What an Anaerocolumna chaperone asks of an antibody

Target, a molecular chaperone from unclassified Anaerocolumna (possibly one domain of it): MEEKTLREQQMEALEELDNYLNRLLPAVKSIINELRGEKRADTDELFQAITNGINWTIEVLNRTMEIINESGDAIDKENINIAINKLSISIKEHDDLDKAMVLEKYILPFLSTLKSRIQIVTNIAI
Starting antibody, VH then VL: VH: QVQLVQSGAEVKKPGSSVKVSCKASGGSFNRFVYSWVRQAPGQGLEWMGGIDPSDGTTNYAQKFQGRVTITADESTSTAYMELSSLRSEDTAVYYCARRFSFKSPFSFWGQGTLVTVSS VL: DIQMTQSPSSLSASVGDRVTITCRASQSIINQLNWYQQKPGKAPKLLIYAASSLQSGVPSRFSGSGSGTDFTLTISSLQPEDFATYYCQQSTESTTTFGQGTKVEIK

Modelled complex:
């Protein structure tokens, strides 16, 4: 039984993240509209699941940043930190319109760029 | 407002089957993945399997592969778990629980359904 | 399947005590470890997700730490309502597993 290299572990984590983003991205798009409009009975549950998912995404990214950025700085860690701080403030203040704005302007573009970059580095067909 | 409401307690004989339901209310059924977790008296939690109602994908714990069938009915917002070839050690409380994905923590749990298997 | 081993299986403590529960995974799960509280006759309740993130509405006396294979749940000052059984759960695979549980009893 062969022991996996660090790079092999990182690639597996990125493949798992790519699959997870297929579910996370549409959820973020939906919650933006719900936070600005008429909330559903499960909107708050979905929002909590989205924040959990963003946290996990960041943990995977932090462990795989060198692979993600091998051919240039596709993902800017400073911008991610800004986005996460803005989201945290909106949650603390219970401000649904601010949550939606942060998700739309900062989180969704980051997740979309990350998804595309993962597919390039893992050779997953778009 | 979100609720997972399970069917009532059941008493079964060894060798029979049981089917437990879990009706979701207060939101969109297809947004979440539904799992079944059982707990024998005085024992810990044991994940049995789950289903994503949006595409019908199922995952089962190896221990239950071949004995458990998990299904979902979108029209009634109800998940089901059927356990066959019941034995006395299958006596447990059966919980349904939902999560955003198979890799997420469980956000809501049903009230539990006691299934007693005795001769 | 990834095995999750909790320690201790039970403990007794007084109100105000610092309580520490550990969970070990049979292989690395990075930070995909969740903690649940279960009171008698009730369904479990999520406390901590992603090893260290506090679920909304959970008191700040609960904290989680660790990564890889070794994880800890800490209650900084035990309260009477914290009498319960605590479970860790890995969510890194399509199949998920729970630890066997740790029962916390108030002296």

The antibody sits across a helical face of the target. The site mixes a greasy patch (L24, A27, L46, A49) with acids (E16, E34, E45) and bases (R23, R63), and a loop carries R40, A41 and D42. In the starting design, VH F100 covers the greasy patch, VH R31 pairs with E34 and D42, VH R98 with E45, and VH K103 with E16. VL lies along W56, E59 and R63. Antibody residues are numbered straight along each chain. Everything here, structures and binding outcomes alike, is computed; nothing was measured in a lab.

Each design below is compared with the baseline, the best design so far.

1. Could VH G26->R, VH S101->R and VL I30->L together give the binder a tighter hold on the target? In the baseline, G26 makes only slight contact with the target's A41 and D42, S101 rests on Y20, and I30 on R63. No, a looser hold is predicted, and the baseline stays. L30 now reaches W56, E59 and V60 as well, but R101 lands beside the target's R23. Two positive charges that close probably repel, though the swaps can't be separated.

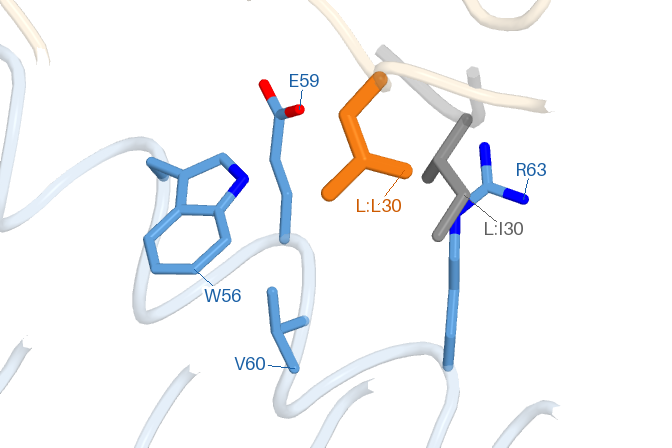
VL I30->L beside the target's W56, E59, V60 and R63, with the old side chain in gray, the new one in orange and target residues in blue. Here and below, any dashes link polar atoms that lie close in one sampled model; some don't hold up in repeat predictions, and the text doesn't count them.

2. Is the VH D52->Y variant a poorer binder of the target than the baseline? D52, in the second VH loop, forms a salt bridge with the target's R23. Yes, a poorer binder, according to the prediction, so D52 stays. Y52 still lies against R23, but without a charge to pair with it, and VH S107 loses its contacts with E45. The lost charge pairing is a likely reason.

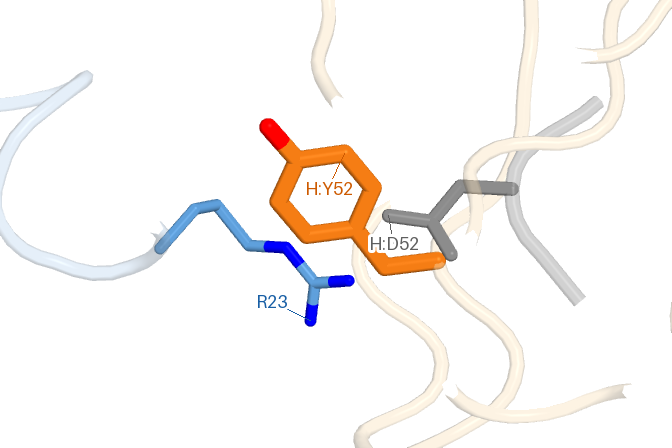
VH D52->Y next to the target's R23.

3. If VH G26->F, VH G27->L and VH R31->K were the only differences from the baseline, would binding remain the same? The two glycines only graze A41 and D42. R31 is far busier: it pairs with E34 and D42, hydrogen-bonds to S30 and R23, and lies over L46. No, it is predicted to decrease by a wide margin, and the baseline holds. The model gives no trustworthy pose, so contacts can't explain the drop. Lysine keeps the positive charge, so loss of charge isn't the answer here.

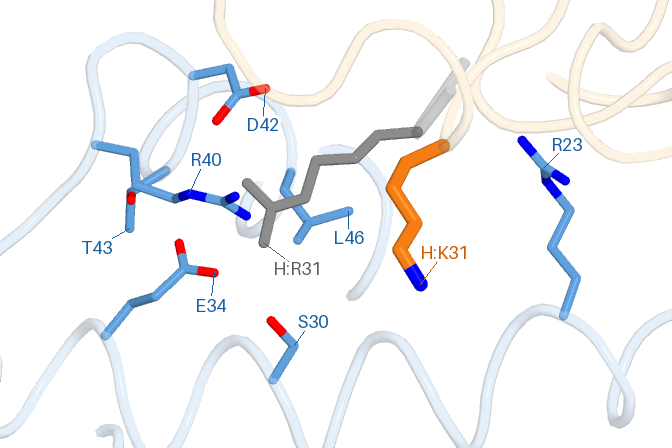
VH R31->K, laid onto the earlier design's pose, with the target's R23, S30, E34, R40, D42, T43 and L46.

4. Is binding gained or reduced with VH G27->A, VH R31->Q and VL A50->F? G27 brushes A41 and D42, A50 brushes N55, and R31 holds the same salt bridges to E34 and D42. Reduced, and by a large amount, the model predicts; the baseline is unchanged. Again there is no reliable pose to read. Glutamine is uncharged and can't form those salt bridges, which may contribute, but three swaps came together.

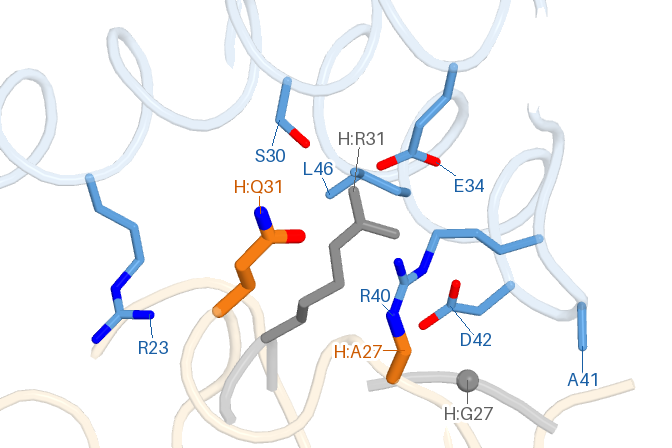
VH R31->Q and VH G27->A near the target's R23, S30, E34, R40, A41, D42 and L46.

5. How would you describe the impact of VH V33->Q, VL N31->A and VL Q55->S on binding? V33 hardly meets R23, while N31 sits on E59 and Q55 on Q48. Positive, most likely: this design is predicted to bind better and becomes the new baseline. Q33 now lies against R23, a setting where a polar side chain plausibly fits better than valine. The two smaller VL residues mostly give up their contacts, evidently at no net cost within this set.

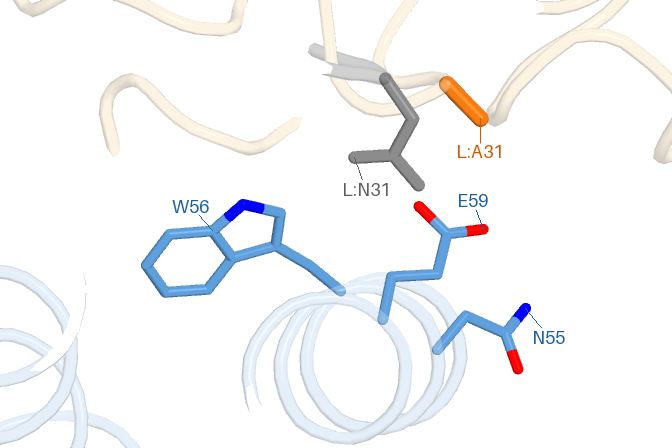
VL N31->A near the target's N55, W56 and E59.

6. Is VL S94->N likely to be harmful to binding? S94 is in the third VL loop and has no lasting contact with the target. No, likely neutral; the prediction is about level, and the baseline stays. N94 makes no lasting contact either, so a swap between two polar residues here has little to act on.

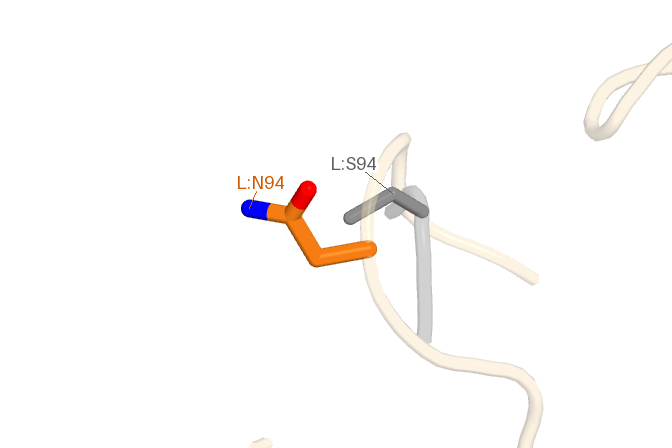
VL S94->N, with the old binder laid onto the new pose and no target residue close enough to draw.

7. Could VH G27->L, VH Q33->N and VH F108->R give the binder a tighter hold on the target? G27 only skims the R40 to D42 loop, Q33 lies on R23, and F108 lies on E45. No, the hold is predicted to stay similar, and the baseline is kept. R108 adds a salt bridge with E45, as opposite charges should, but N33 is shorter and nearly loses R23, and VH R31 drops its hydrogen bond to S30. Gains and losses may simply cancel.

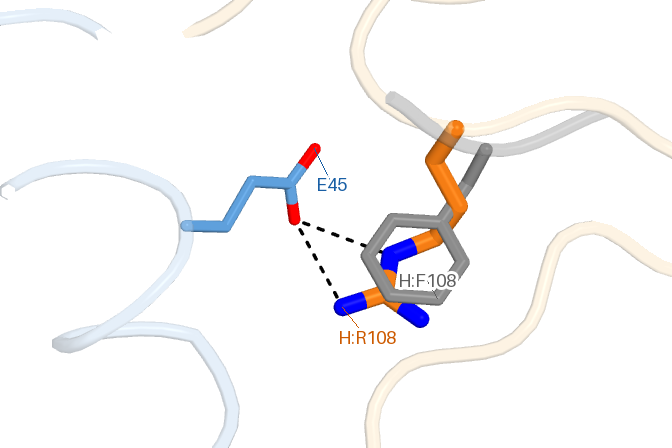
VH F108->R beside the target's E45.

8. Is the variant with VH G26->I, VH F102->Y and VL Y49->H a poorer binder of the target than the baseline? G26 just grazes A41 and D42, F102 packs against E16, and Y49 covers Q48 and N52. No, an equivalent binder, by the prediction, so nothing is carried forward. I26 gains A41 and H49 hydrogen-bonds to N52, while Y102 loses its grip on E16. The small trades seem to balance.

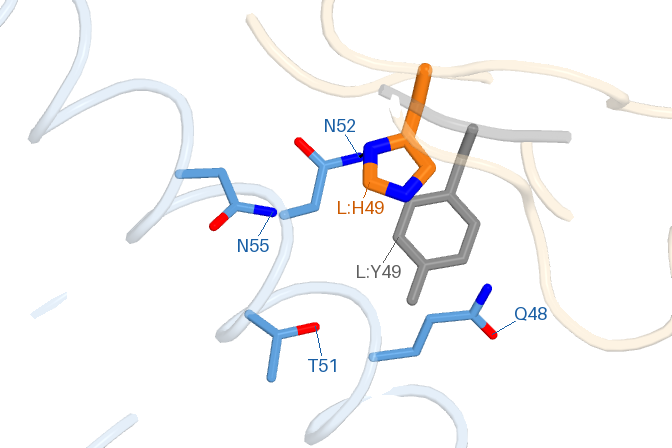
VL Y49->H near the target's Q48, T51, N52 and N55.

9. If VH S104->G, VL E93->A and VL S94->N were the only differences from the baseline, would binding remain the same? S104 has slight contact with A49 and N52; E93 and S94 have none that lasts. No, it is predicted to increase, and this becomes the new baseline. The backbone of A93 now hydrogen-bonds to the target's E16. Removing E93's negative charge near that acid probably helps, though the set was tried only as a whole.

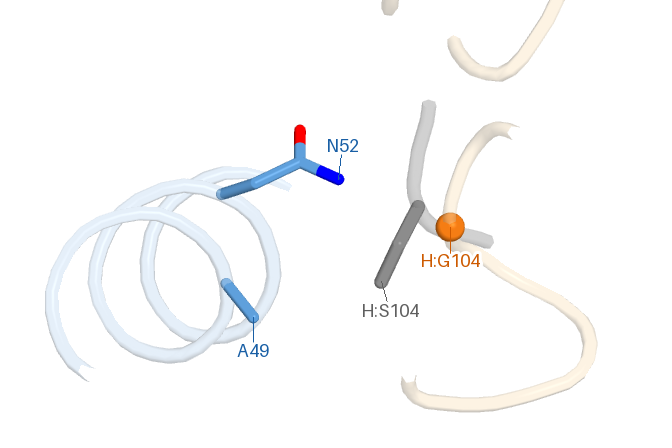
VH S104->G near the target's A49 and N52.

10. Is binding gained or reduced with VH G27->D, VH S101->T and VL T92->D? G27 touches A41 and D42 lightly, S101 packs on Y20 and R23, and T92 comes only just within reach of E16. Reduced, the model predicts, so the baseline stands. T101 keeps both its neighbors, and the backbone of D27 reaches R40, but VH F100 loses Y20. D92 places a negative charge near E16, a plausible source of repulsion.

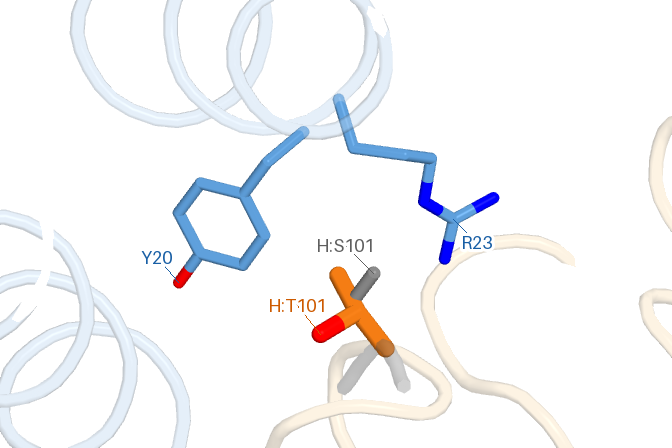
VH S101->T against the target's Y20 and R23.

11. How would you describe the impact of VL I29->F on binding? I29, in the first VL loop, has no lasting target contact. Negative, most likely; the prediction is worse and I29 stays. F29 does find plenty to touch: L6, Q9, Q10, A13 and R63. Yet the backbone hydrogen bonds from VH K103 to N52 and from VL A93 to E16 disappear. The bulkier ring may win its contacts at their expense.

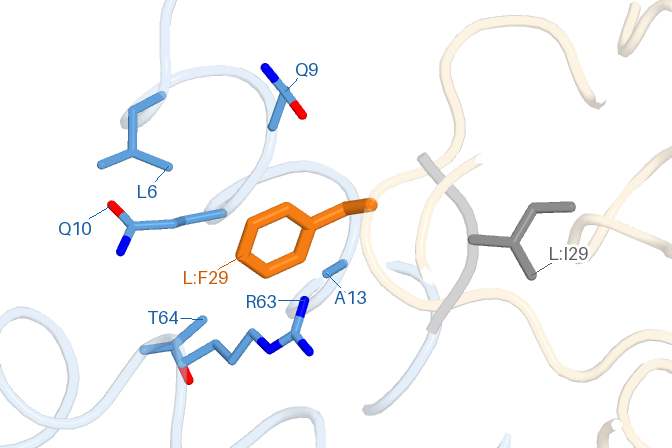
VL I29->F, with the old binder laid onto the new pose, near the target's L6, Q9, Q10, A13, R63 and T64.

12. Is the combination of VH S28->W, VL T92->H and VL A93->Y likely to be harmful to binding? S28 hydrogen-bonds to R40 and D42, T92 barely meets E16, and the backbone of A93 bonds to E16. Yes, likely harmful, and the baseline remains. W28 keeps only its backbone bond to D42, and neither H92 nor Y93 holds any lasting contact. Lost polar contacts are a reasonable explanation, with no way to say which swap matters most.

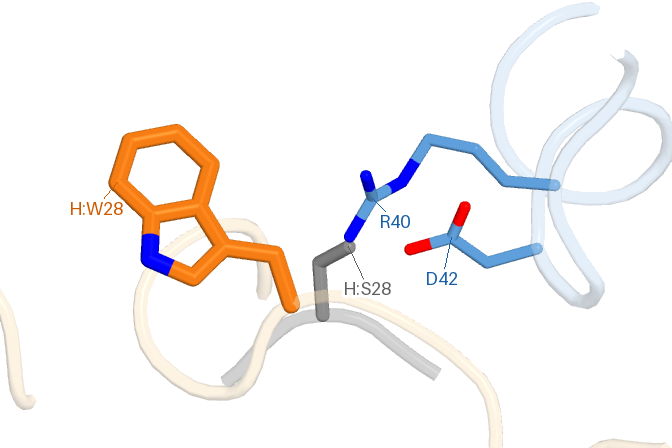
VH S28->W near the target's R40 and D42.

13. Could VH D52->Y, tried once before, give the binder a tighter hold on the target from the present baseline? D52 still forms its salt bridge with R23. Yes, a tighter hold is predicted this time, and Y52 joins the baseline. Y52 lies against R23 as before, but now the neighboring VH D55 forms a salt bridge with that arginine. So R23 may keep a charge partner while gaining an aromatic one. The same swap can evidently fare differently once its surroundings change.

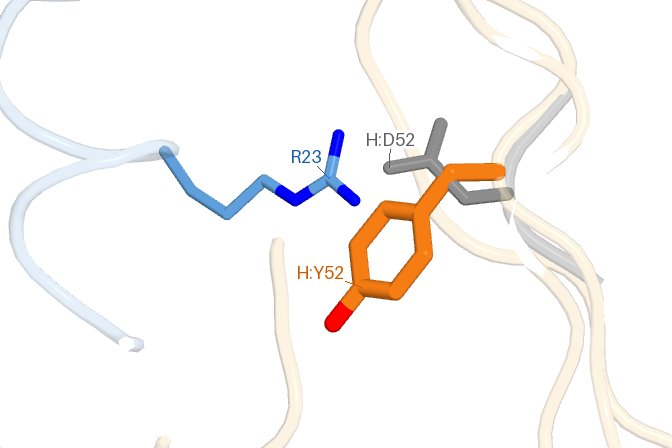
VH D52->Y next to the target's R23, in the later design.

14. Is the VH Y52->E variant a poorer binder of the target than the baseline? Y52 packs on R23, alongside D55's salt bridge. Yes, a far poorer binder, the model predicts, so Y52 stays. E52 does form a salt bridge with R23, but D55 loses its own. One charge pair probably just replaces another while the aromatic contact goes, though that hardly seems enough to explain so large a drop.

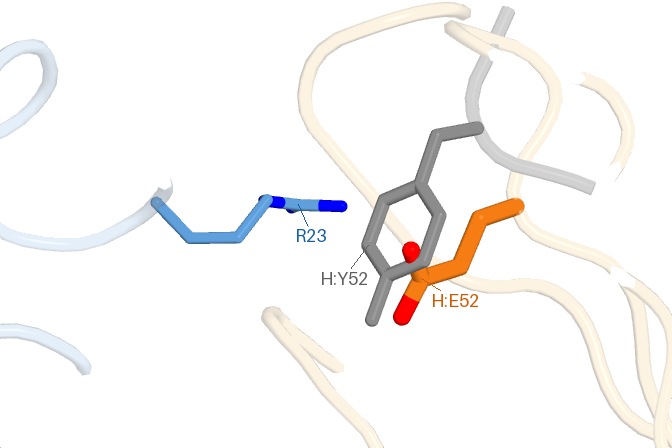
VH Y52->E next to the target's R23.

15. If VH R31->K, VH K103->F and VL T92->K were the only differences from the baseline, would binding remain the same? R31 pairs with E34 and D42, K103 pairs with E16 and lies on Y20 and W56, and T92 is marginal. No, it is predicted to decrease sharply, and the baseline stays. K31 keeps E34 but loses D42, and F103 keeps Y20 and W56 but, being uncharged, can't pair with E16. Those lost charge pairs likely hurt, in unknown proportion.

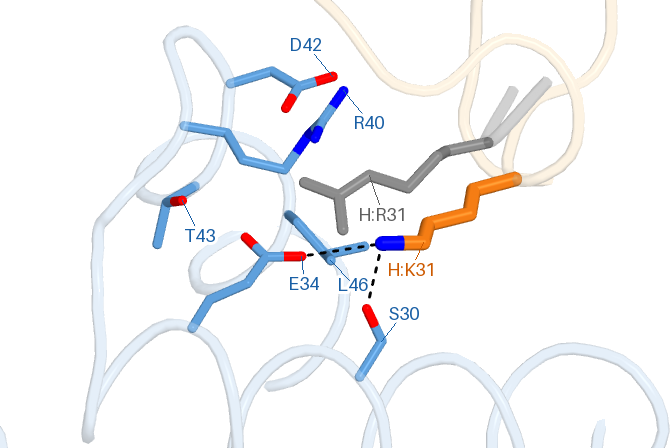
VH R31->K near the target's S30, E34, R40, D42, T43 and L46.

16. Is binding gained or reduced with VH G27->I, VH Y52->R and VL S28->G? G27 barely meets D42, Y52 covers R23, and VL S28 has no lasting contact. Reduced, and by a large amount in the prediction, so the baseline stands. I27 packs on R40, but R52 sits against the target's R23, and D55's salt bridge there is gone. Like charges side by side are the likeliest problem, though this set was never split.

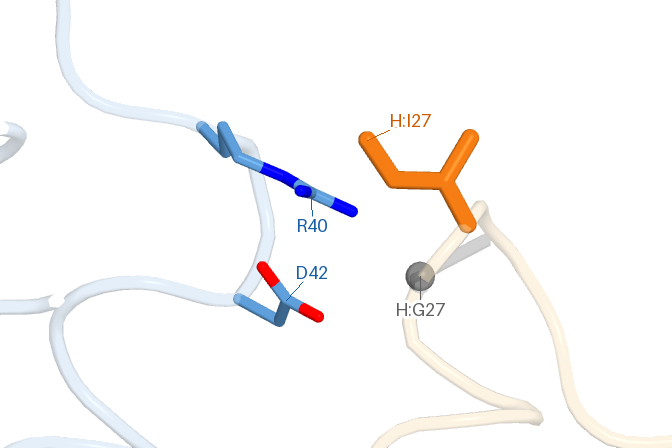
VH G27->I near the target's R40 and D42.

The best design is therefore the one reached with the second D52->Y, and it is predicted to bind far better than the start.

Final design, VH then VL: VH: QVQLVQSGAEVKKPGSSVKVSCKASGGSFNRFQYSWVRQAPGQGLEWMGGIYPSDGTTNYAQKFQGRVTITADESTSTAYMELSSLRSEDTAVYYCARRFSFKGPFSFWGQGTLVTVSS VL: DIQMTQSPSSLSASVGDRVTITCRASQSIIAQLNWYQQKPGKAPKLLIYAASSLSSGVPSRFSGSGSGTDFTLTISSLQPEDFATYYCQQSTANTTTFGQGTKVEIK

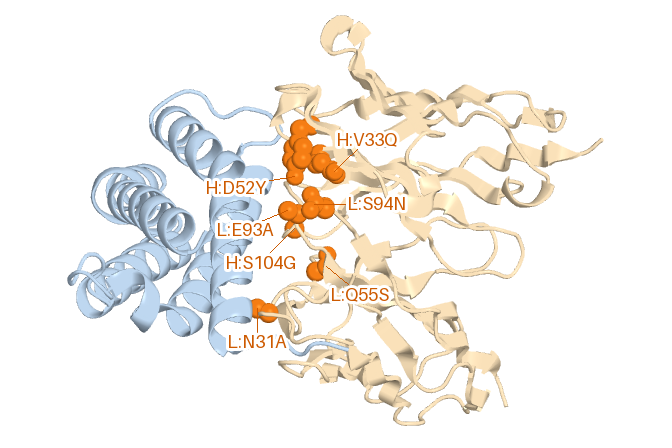
The whole final complex, with the target in pale blue, the binder in pale orange and the side chains that differ from the start as orange spheres.

What does this target want from a binder? The predictions favor matching its charges around a greasy center. VH F100 fills that center, touching Y20, L24, A27, L46 and A49, and an aromatic residue suits it, though no swap tested it. VH R31 should stay arginine: every set that changed it, to lysine or glutamine, fell far behind, although other swaps came along each time. VH K103 and VH R98 face the acids E16 and E45, so positive side chains make sense there.

R23 is the subtle spot. In the final setting it favors tyrosine at VH 52 with an acid at VH 55; glutamate at 52 alone costs a lot, and arginine there came with a large loss. Yet tyrosine at 52 looked worse in the starting design, so the advice depends on context.

On VL, keep isoleucine at 29 and small alanine at 93, whose backbone meets E16. VL 94 hardly matters. Avoid placing positive charge beside R23, and be wary of acids near E16. Don't expect much from filling VH 26 or 27: no set that did so is predicted to beat its baseline. Above all, new contacts alone are no promise of better binding.